The target is a putative toxin-antitoxin system antitoxin component of the TIGR02293 family, from Chitinophagaceae.

Target sequence: MSAATNTKISLFNQYEKELSNPIAMVMKAAEGLAVSVFDEIIRISALNKNQLAAFIDATPKTIDNYRMRQHKLGRIESEQLLQLMALYKKGQEIFGDSEALNQWLKQPASGLGGIIPFDLLYTQGGINLVIEELLRIEYGALA

Starting nanobody (VHH), numbered sequentially rather than by an antibody scheme: DVQLQASGGGSVQAGGSLRLSCVASQNISIFITMGWYRQVPGSQRERVALITSSSIKYAGSVEGRFTISRDNAKNSIYLQMNNLKPEDSAVYYCRAVRNSRYWGQGTQVTVSS

Here is the predicted structure of the unmutated complex.
């Protein structure tokens, strides 16, 4: 282990391969994420603990139990967290920060037929729909 | 339909100041994010400054020298550029985002040594 590179690496940089490569994301999810990644996603997203837990169909108590036992998160929860991480990375690029992205996520999105994007973040399919809408905002509908 | 018009560019000697303005055709409170980008010939546009309802961010190369601000009554954002360097020479564009991304036409900034 080397301490020569003491630069703090952002969560997005740490998972850059997984966020840009669907196979890498699936393989990492199958290994399971450390509970500390849940905590880091709260920090980068500005979501509260209850909200993030609900998105992955968990309770704060369940998360605390995993932390206490030093267990990795399950495959499904880990993939959802990686997808949410991808969403927040793209959203920060478009809107500048997570609070601005969250403002957009709380409002009806015309590109999603008027659905509030936060209401879609409870499933992998819903998260993907929101990511696709962010891509359309960045690159245009016909891109 | 949103239109953005940037102005205030010009020529100035190094160390000088300029203030860019960007006027929107609609009330700017509807935008989640507004900001300034710049482009030199042959390069991609780079982010200079962003302003949201909760934060302001700057590129590292301009932090401490440039200040972005917003005036909702005038439907405008501004970029106060102080201590200008030749490296700041570029076409500056304003940008706004709500459900789509909108660009203004550019305004040229030229800084001579």
């Amino acid at each position: 282990m080397s301490a020569a590179t003491n630069t703090k690496i952002s969560l997005f940089n740490q998972y850059e391969k997984e966020l840009s490569n669907p196979i890498a994301m699936v393989m990492k999810a199958a290994e399971g994420l450390a509970v500390s990644v849940f905590d880091e996603i709260i920090r980068i997203s500005a979501l509260n603990k209850n909200q993030l837990a609900a998105f992955i169909d968990a309770t704060p108590k369940t998360i605390d139990n995993y932390r206490m036992r030093q267990h990795k998160l399950g495959r499904i929860e880990s993939e959802q967290l990686l997808q949410l991480m991808a969403l927040y990375k793209k959203g920060q690029e478009i809107f500048g920060d997570s609070e601005a992205l969250n403002q957009w996520l709380k409002q009806p999105a015309s590109g999603l037929g008027g659905i509030i994007p936060f209401d879609l973040l409870y499933t992998q399919g819903g998260i993907n729909l929101v990511i696709e809408e962010l891509l359309r905002i960045e690159y245009g509908a016909l891109a | 339909d949103v239109q953005l018009q940037a102005s205030g560019g010009g020529s100035v000697q190094a160390g000088g100041s300029l203030r860019l303005s960007c006027v929107a055709s609609q009330n700017i409170s509807i935008f989640i994010t507004m900001g300034w980008y710049r482009q030199v010939p042959g390069s991609q546009r780079e982010r200079v400054a962003l302003i949201t309802s909760s934060s302001i961010k700057y590129a590292g190369s301009v932090e401490g020298r440039f200040t972005i601000s917003r005036d909702n009554a005038k439907n405008s954002i501004y970029l106060q550029m102080n201590n200008l360097k030749p490296e700041d020479s570029a076409v500056y564009y304003c940008r706004a985002v709500r459900n789509s991304r909108y660009w203004g036409q550019g305004t040229q900034v030229t800084v001579s040594s």

All structures and binding effects described here were predicted by a model, not measured in a lab.

The first design, T52Y in the binder's CDR2, was predicted to bind far worse than the starting nanobody, which remained the incumbent. T52 had rested against A100 in a target helix, whereas the tyrosine variant could not be placed on the target with confidence. A threonine lying against an alanine sits close to the helix itself, so there was probably too little room for an aromatic ring.

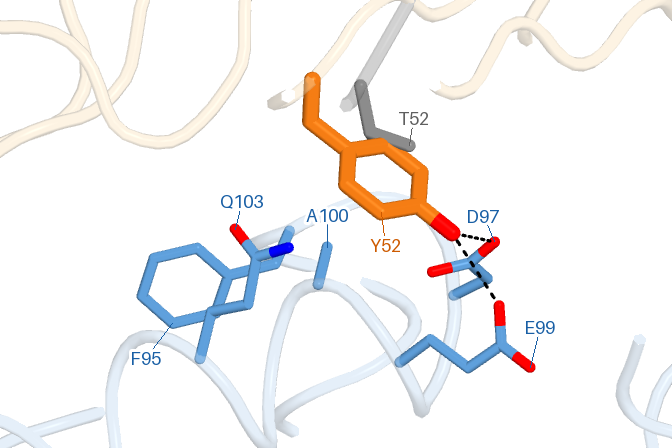
T52Y, with the old side chain in gray, the new one in orange, and target residues F95, D97, E99, A100 and Q103 in blue. Each close-up shows one of several predicted models, with close polar atoms joined by dashes; some don't hold up in repeat predictions, and the text doesn't count them.

With V97P in CDR3, predicted affinity fell sharply. The binder's V97 had made a hydrophobic contact with target F95, and the proline design had no reliable binding mode. Proline is also nonpolar, but it restricts the backbone and removes an amide hydrogen, so it may have distorted the loop as well as changing the surface offered to the phenyl ring.

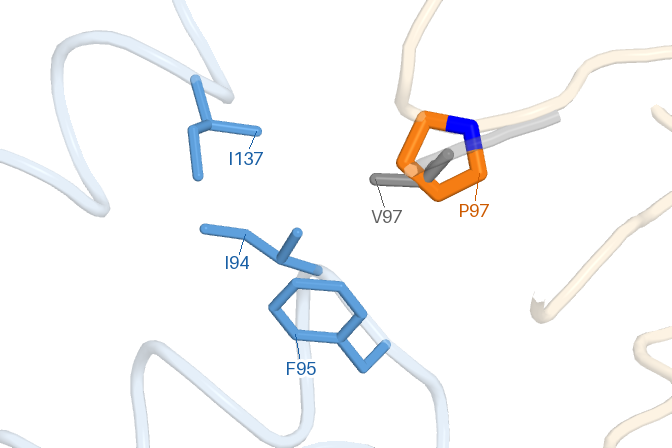
V97P laid onto the incumbent's pose, with target I94, F95 and I137.

T33S in CDR1 lowered predicted affinity. The binder's T33 had both hydrogen-bonded to the backbone of target F95 and packed against that residue, while the serine design's placement was uncertain. Serine keeps the hydroxyl but lacks the methyl group, which suggests that the methyl either contributed packing or held the side chain in a useful orientation.

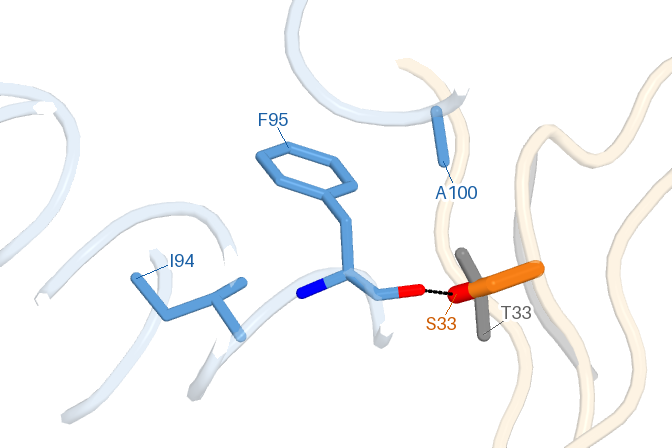
T33S beside target I94, F95 and A100.

R95W in CDR3 left predicted affinity about level, and the incumbent stayed. The arginine's hydrogen bond to the backbone of target I94 gave way to a glancing contact between tryptophan and I94. Binder S54 also lost its packing against target E99, and binder R101 lost its hydrogen bond to the target E138 backbone. Apparently these contacts mattered little, or their loss was offset in some way that was not visible.

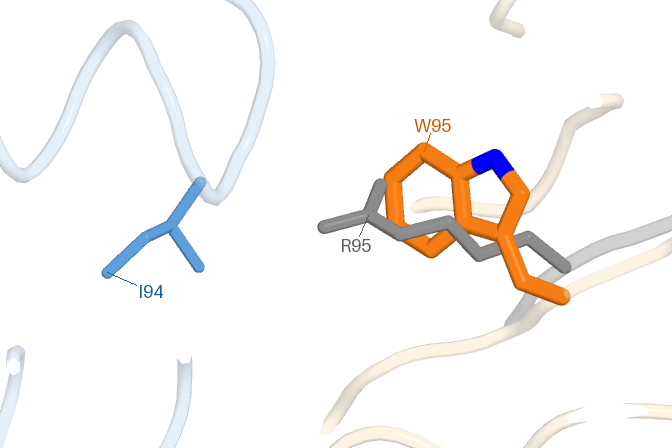
R95W with target I94.

The T33I design was predicted to bind much worse. In place of threonine's hydrogen bond and packing at target F95, there was no dependable arrangement of the two chains. Isoleucine preserves the beta branch but is larger and has no hydroxyl. Taken with the serine result, this suggested that the site needed threonine's shape and polarity together.

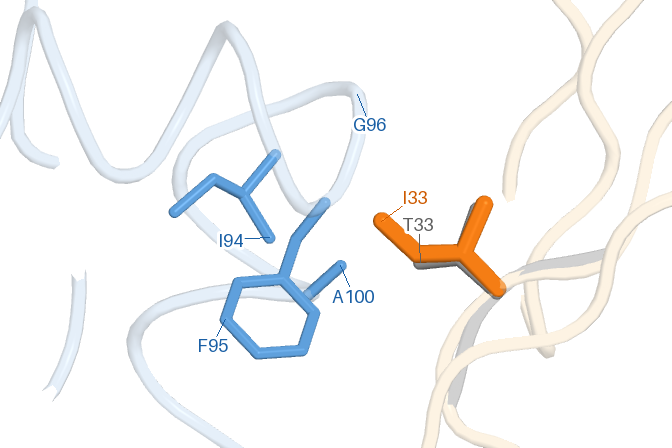
T33I superimposed on the incumbent's pose, with target I94, F95, G96 and A100.

Predicted affinity fell with N99Q in CDR3. The binder's N99 had only brushed target W104, S110 and I137, while the longer glutamine hydrogen-bonded to the backbone of target P108. Elsewhere, binder R101 gained a hydrogen bond to the target I137 backbone, and binder S54 stopped packing against target E99. These changes do not readily explain the decline, and they show that new hydrogen bonds need not improve a prediction.

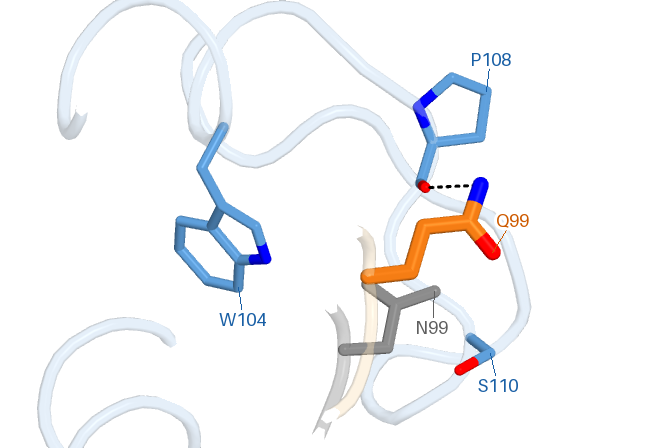
N99Q near target W104, P108 and S110.

T33R brought a steep drop in predicted affinity. The model could not settle on a complex, so nothing could be identified that replaced the binder threonine's contacts with target F95. Arginine can donate hydrogen bonds, but its long, charged side chain was probably a poor fit so close to the target backbone.

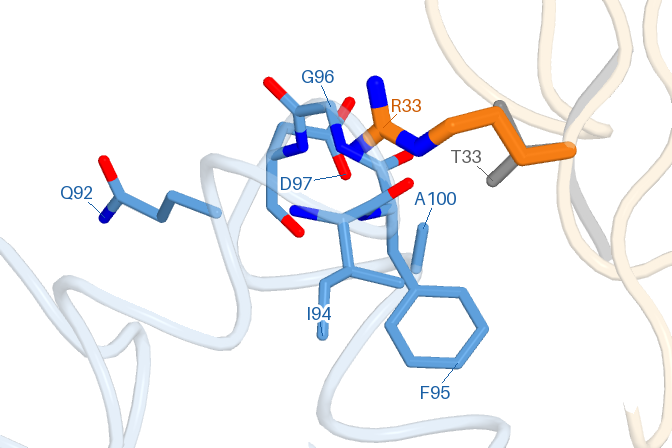
T33R laid onto the incumbent's pose, with target Q92, I94, F95, G96, D97 and A100.

S53G in CDR2 was predicted to bind far worse. The serine had merely grazed target Q103, yet the glycine design could not be positioned reliably. So faint a contact does not account for the loss. One possibility is that glycine loosened the loop that presented the binder's T52, S54 and S55 to the target.

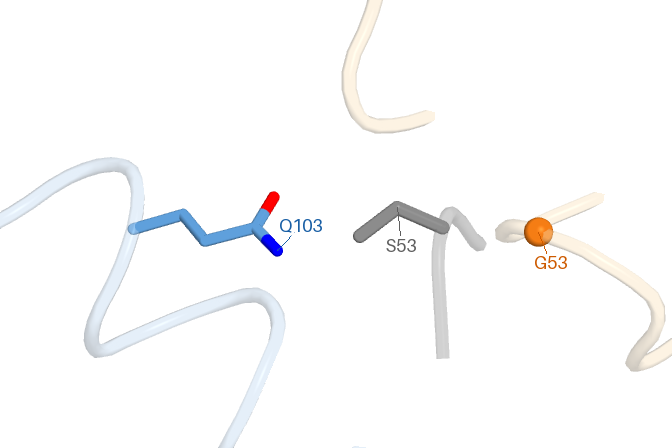
S53G with target Q103.

For N99Y, predicted affinity fell a long way. The binder asparagine's light contacts with target W104, S110 and I137 gave way to an uncertain complex. Since glutamine had also done worse here, a reasonable inference was that this position disfavored larger side chains.

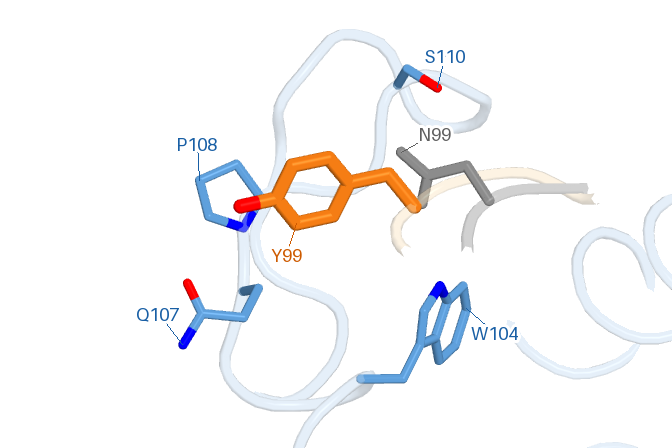
N99Y alongside target W104, Q107, P108 and S110.

The T33M substitution greatly reduced predicted affinity. With the binder's threonine no longer engaging target F95, no trustworthy binding mode emerged. Methionine is flexible and hydrophobic, but has neither a hydroxyl nor a beta branch. Serine, isoleucine, arginine and methionine each lacked part of threonine's compact, branched, polar character, which may be why all of them lost ground.

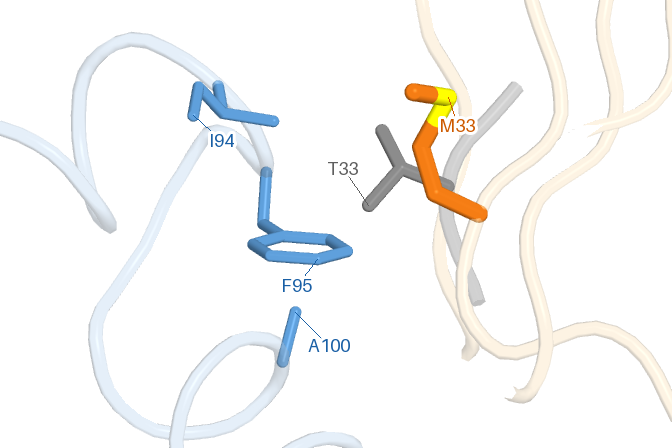
T33M with target I94, F95 and A100.

The design carrying T52R was predicted to bind much worse. Binder T52 had fitted against target A100, and the arginine variant's position was left unresolved. Target D97 and E99 lay nearby, but the presence of acidic neighbors did not make a positive residue useful. As with tyrosine, excess size was the likely problem.

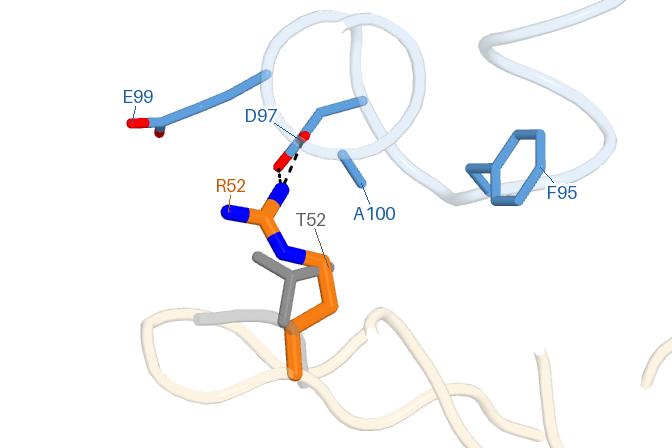
T52R among target F95, D97, E99 and A100.

R101G in CDR3 raised predicted affinity, and this design became the incumbent. The arginine had hydrogen-bonded to the backbone of target E138, whereas glycine only skimmed target I137 and A141. Around it, binder R95 moved its hydrogen bond from the backbone of target I94 to that of I137, and the binder's framework W103 came to lie against target L142. Binder S54 lost its packing with target E99.

Removing a long side chain and freeing the backbone may have let this part of the nanobody settle against the target's C-terminal end. If so, the benefit came through the neighbors of the substituted residue.

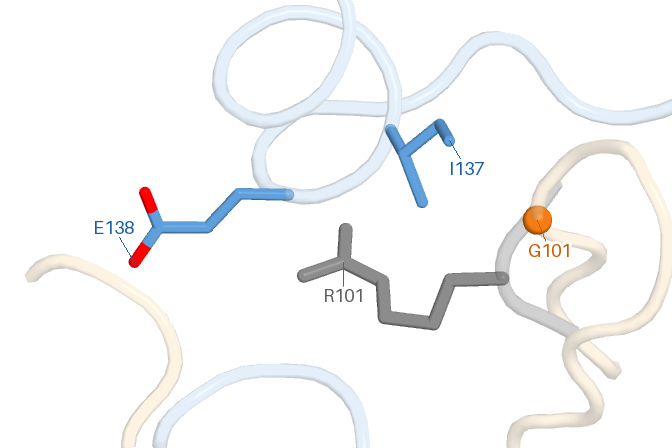
R101G with target I137 and E138.

R98M, made in CDR3 on top of R101G, produced no real change in predicted affinity and was not kept. Arginine and methionine both sat at the fringe of target F95 and W104. Exchanging one long side chain for an uncharged one did not create any closer packing with those aromatic residues.

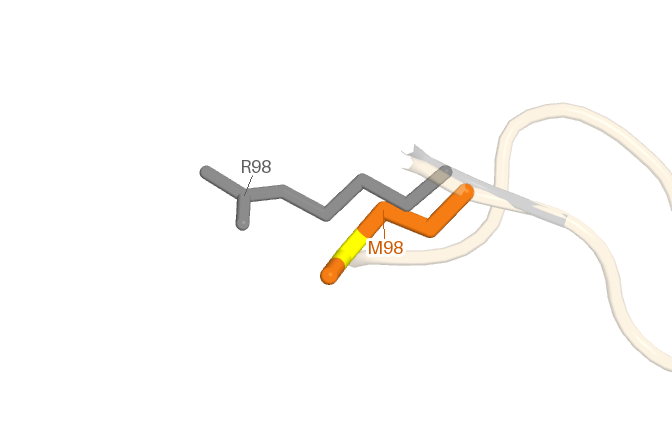
R98M, with no target residue close enough to be drawn.

With R98N, the nanobody was predicted to bind better, making R98N+R101G the incumbent. Asparagine had the same marginal contacts with target F95 and W104 as arginine, so the contacts do not explain the gain. Loss of positive charge alone seems insufficient, because methionine had removed it too. A short polar residue may have better suited the conformation of CDR3.

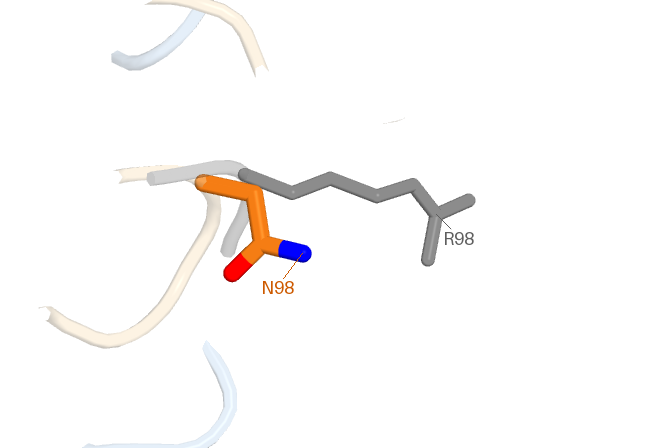
R98N, with no target residue near enough to appear.

Predicted affinity rose with N99D, and the incumbent became R98N+N99D+R101G. The binder's N99 had been in only slight contact with target W104, S110, E133 and I137. Aspartate formed hydrogen bonds to both the backbone and the side chain of target S110.

A carboxylate is well suited to accepting hydrogen bonds from a backbone amide and a serine hydroxyl. Aspartate probably benefited from offering that chemistry at nearly the size of asparagine. This fits the losses with the larger glutamine and tyrosine, although those were tested before the other CDR3 changes.

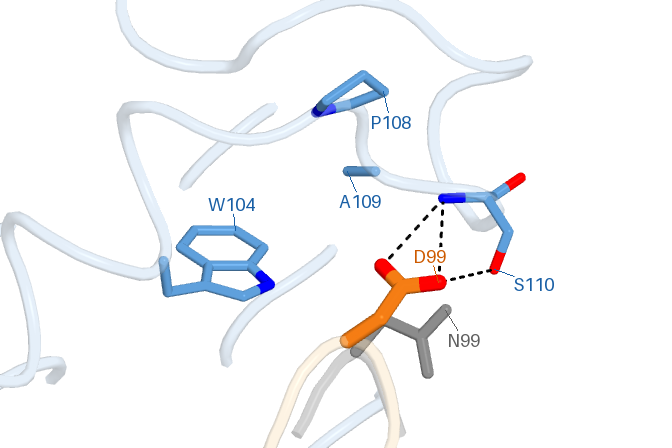
N99D beside target W104, P108, A109 and S110.

S54N in CDR2 was predicted to bind about as well as the incumbent and was not carried forward. Serine had hydrogen-bonded to target E99, while asparagine leaned against the same glutamate without that bond. Either the exchange was roughly even or the bond was worth little, as is common where water competes for polar groups.

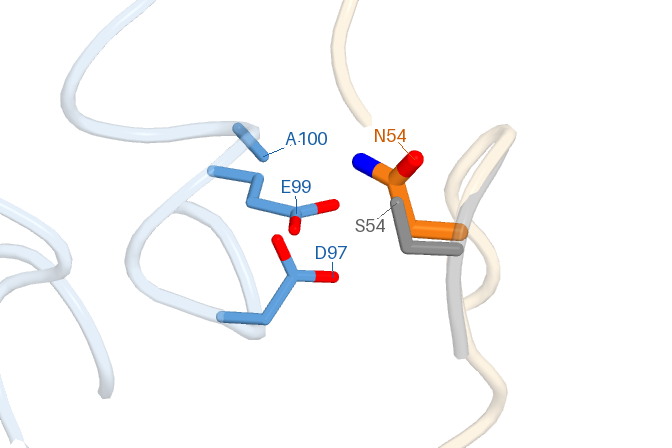
S54N with target D97, E99 and A100.

Predicted affinity held steady with K57T in CDR2, so the incumbent kept its lysine. Both lysine and threonine hydrogen-bonded to the backbone of target G96. Neither the length nor the positive charge of lysine appeared necessary, even with target D97 close by.

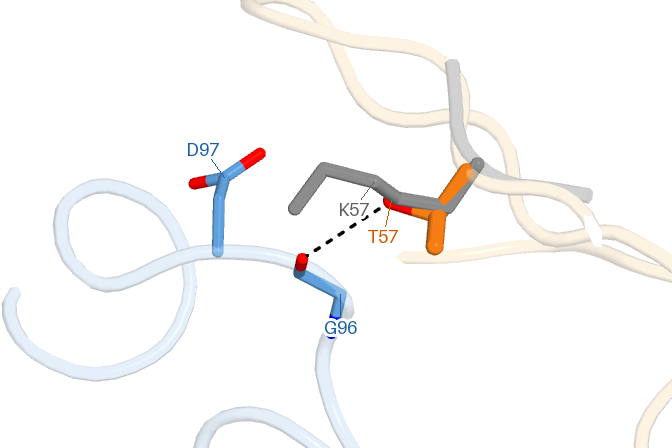
K57T next to target G96 and D97.

T52R, now made on the R98N+N99D+R101G background, cut predicted affinity severely and was rejected. In this incumbent, binder T52 hydrogen-bonded to target D97 in addition to resting against A100. Arginine again left the complex without a reliable geometry, suggesting that the CDR3 improvements had not eased the size limit at this position.

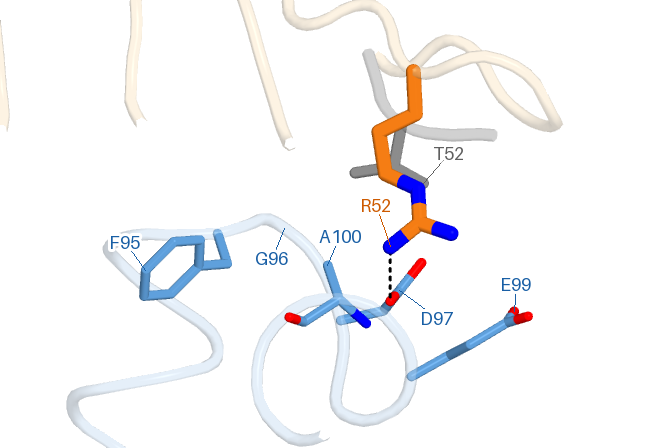
T52R with target F95, G96, D97, E99 and A100.

The best design overall was R98N+N99D+R101G, which had a confidently modelled interface and was predicted to bind far better than the starting nanobody.

Its sequence: DVQLQASGGGSVQAGGSLRLSCVASQNISIFITMGWYRQVPGSQRERVALITSSSIKYAGSVEGRFTISRDNAKNSIYLQMNNLKPEDSAVYYCRAVNDSGYWGQGTQVTVSS

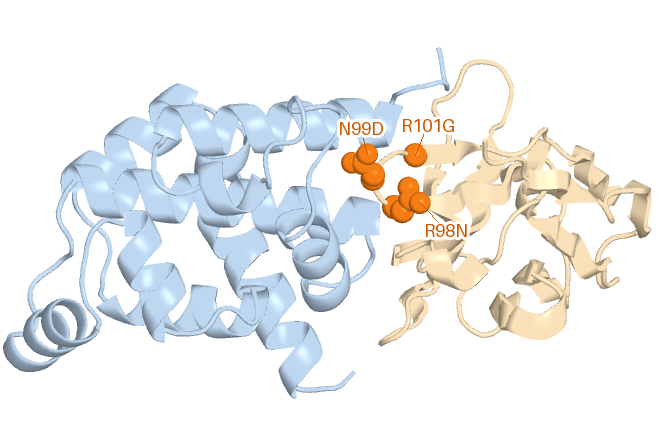
The whole final complex, with the target in pale blue, the binder in pale orange and the side chains that differ from the start as orange spheres.

For this target, the predictions favored a compact, closely fitting set of binder residues around target F95 and A100. Binder I32 and V97 supplied aliphatic packing against F95, with I32 also reaching target A100, Q103 and W104, though I32 itself was never varied. Threonine was preferred over every alternative tried at binder positions 33 and 52, where it combined packing with a hydrogen bond to the target F95 backbone and to target D97, respectively.

Around that core, the favored design had polar binder residues S54, S55 and K57 bonding to target E99, D97 and the G96 backbone, and framework R47 engaging target E93. Binder positions 54 and 57 each tolerated another polar side chain. The predicted gains all came from CDR3: asparagine at 98, aspartate at 99 to pair with target S110, and glycine at 101, which went with binder R95 reaching the target I137 backbone and binder W103 meeting target L142.

The predictions argued against replacing the binder's T33, putting bulky residues at 52, enlarging the side chain at 99, or introducing glycine at 53 or proline at 97.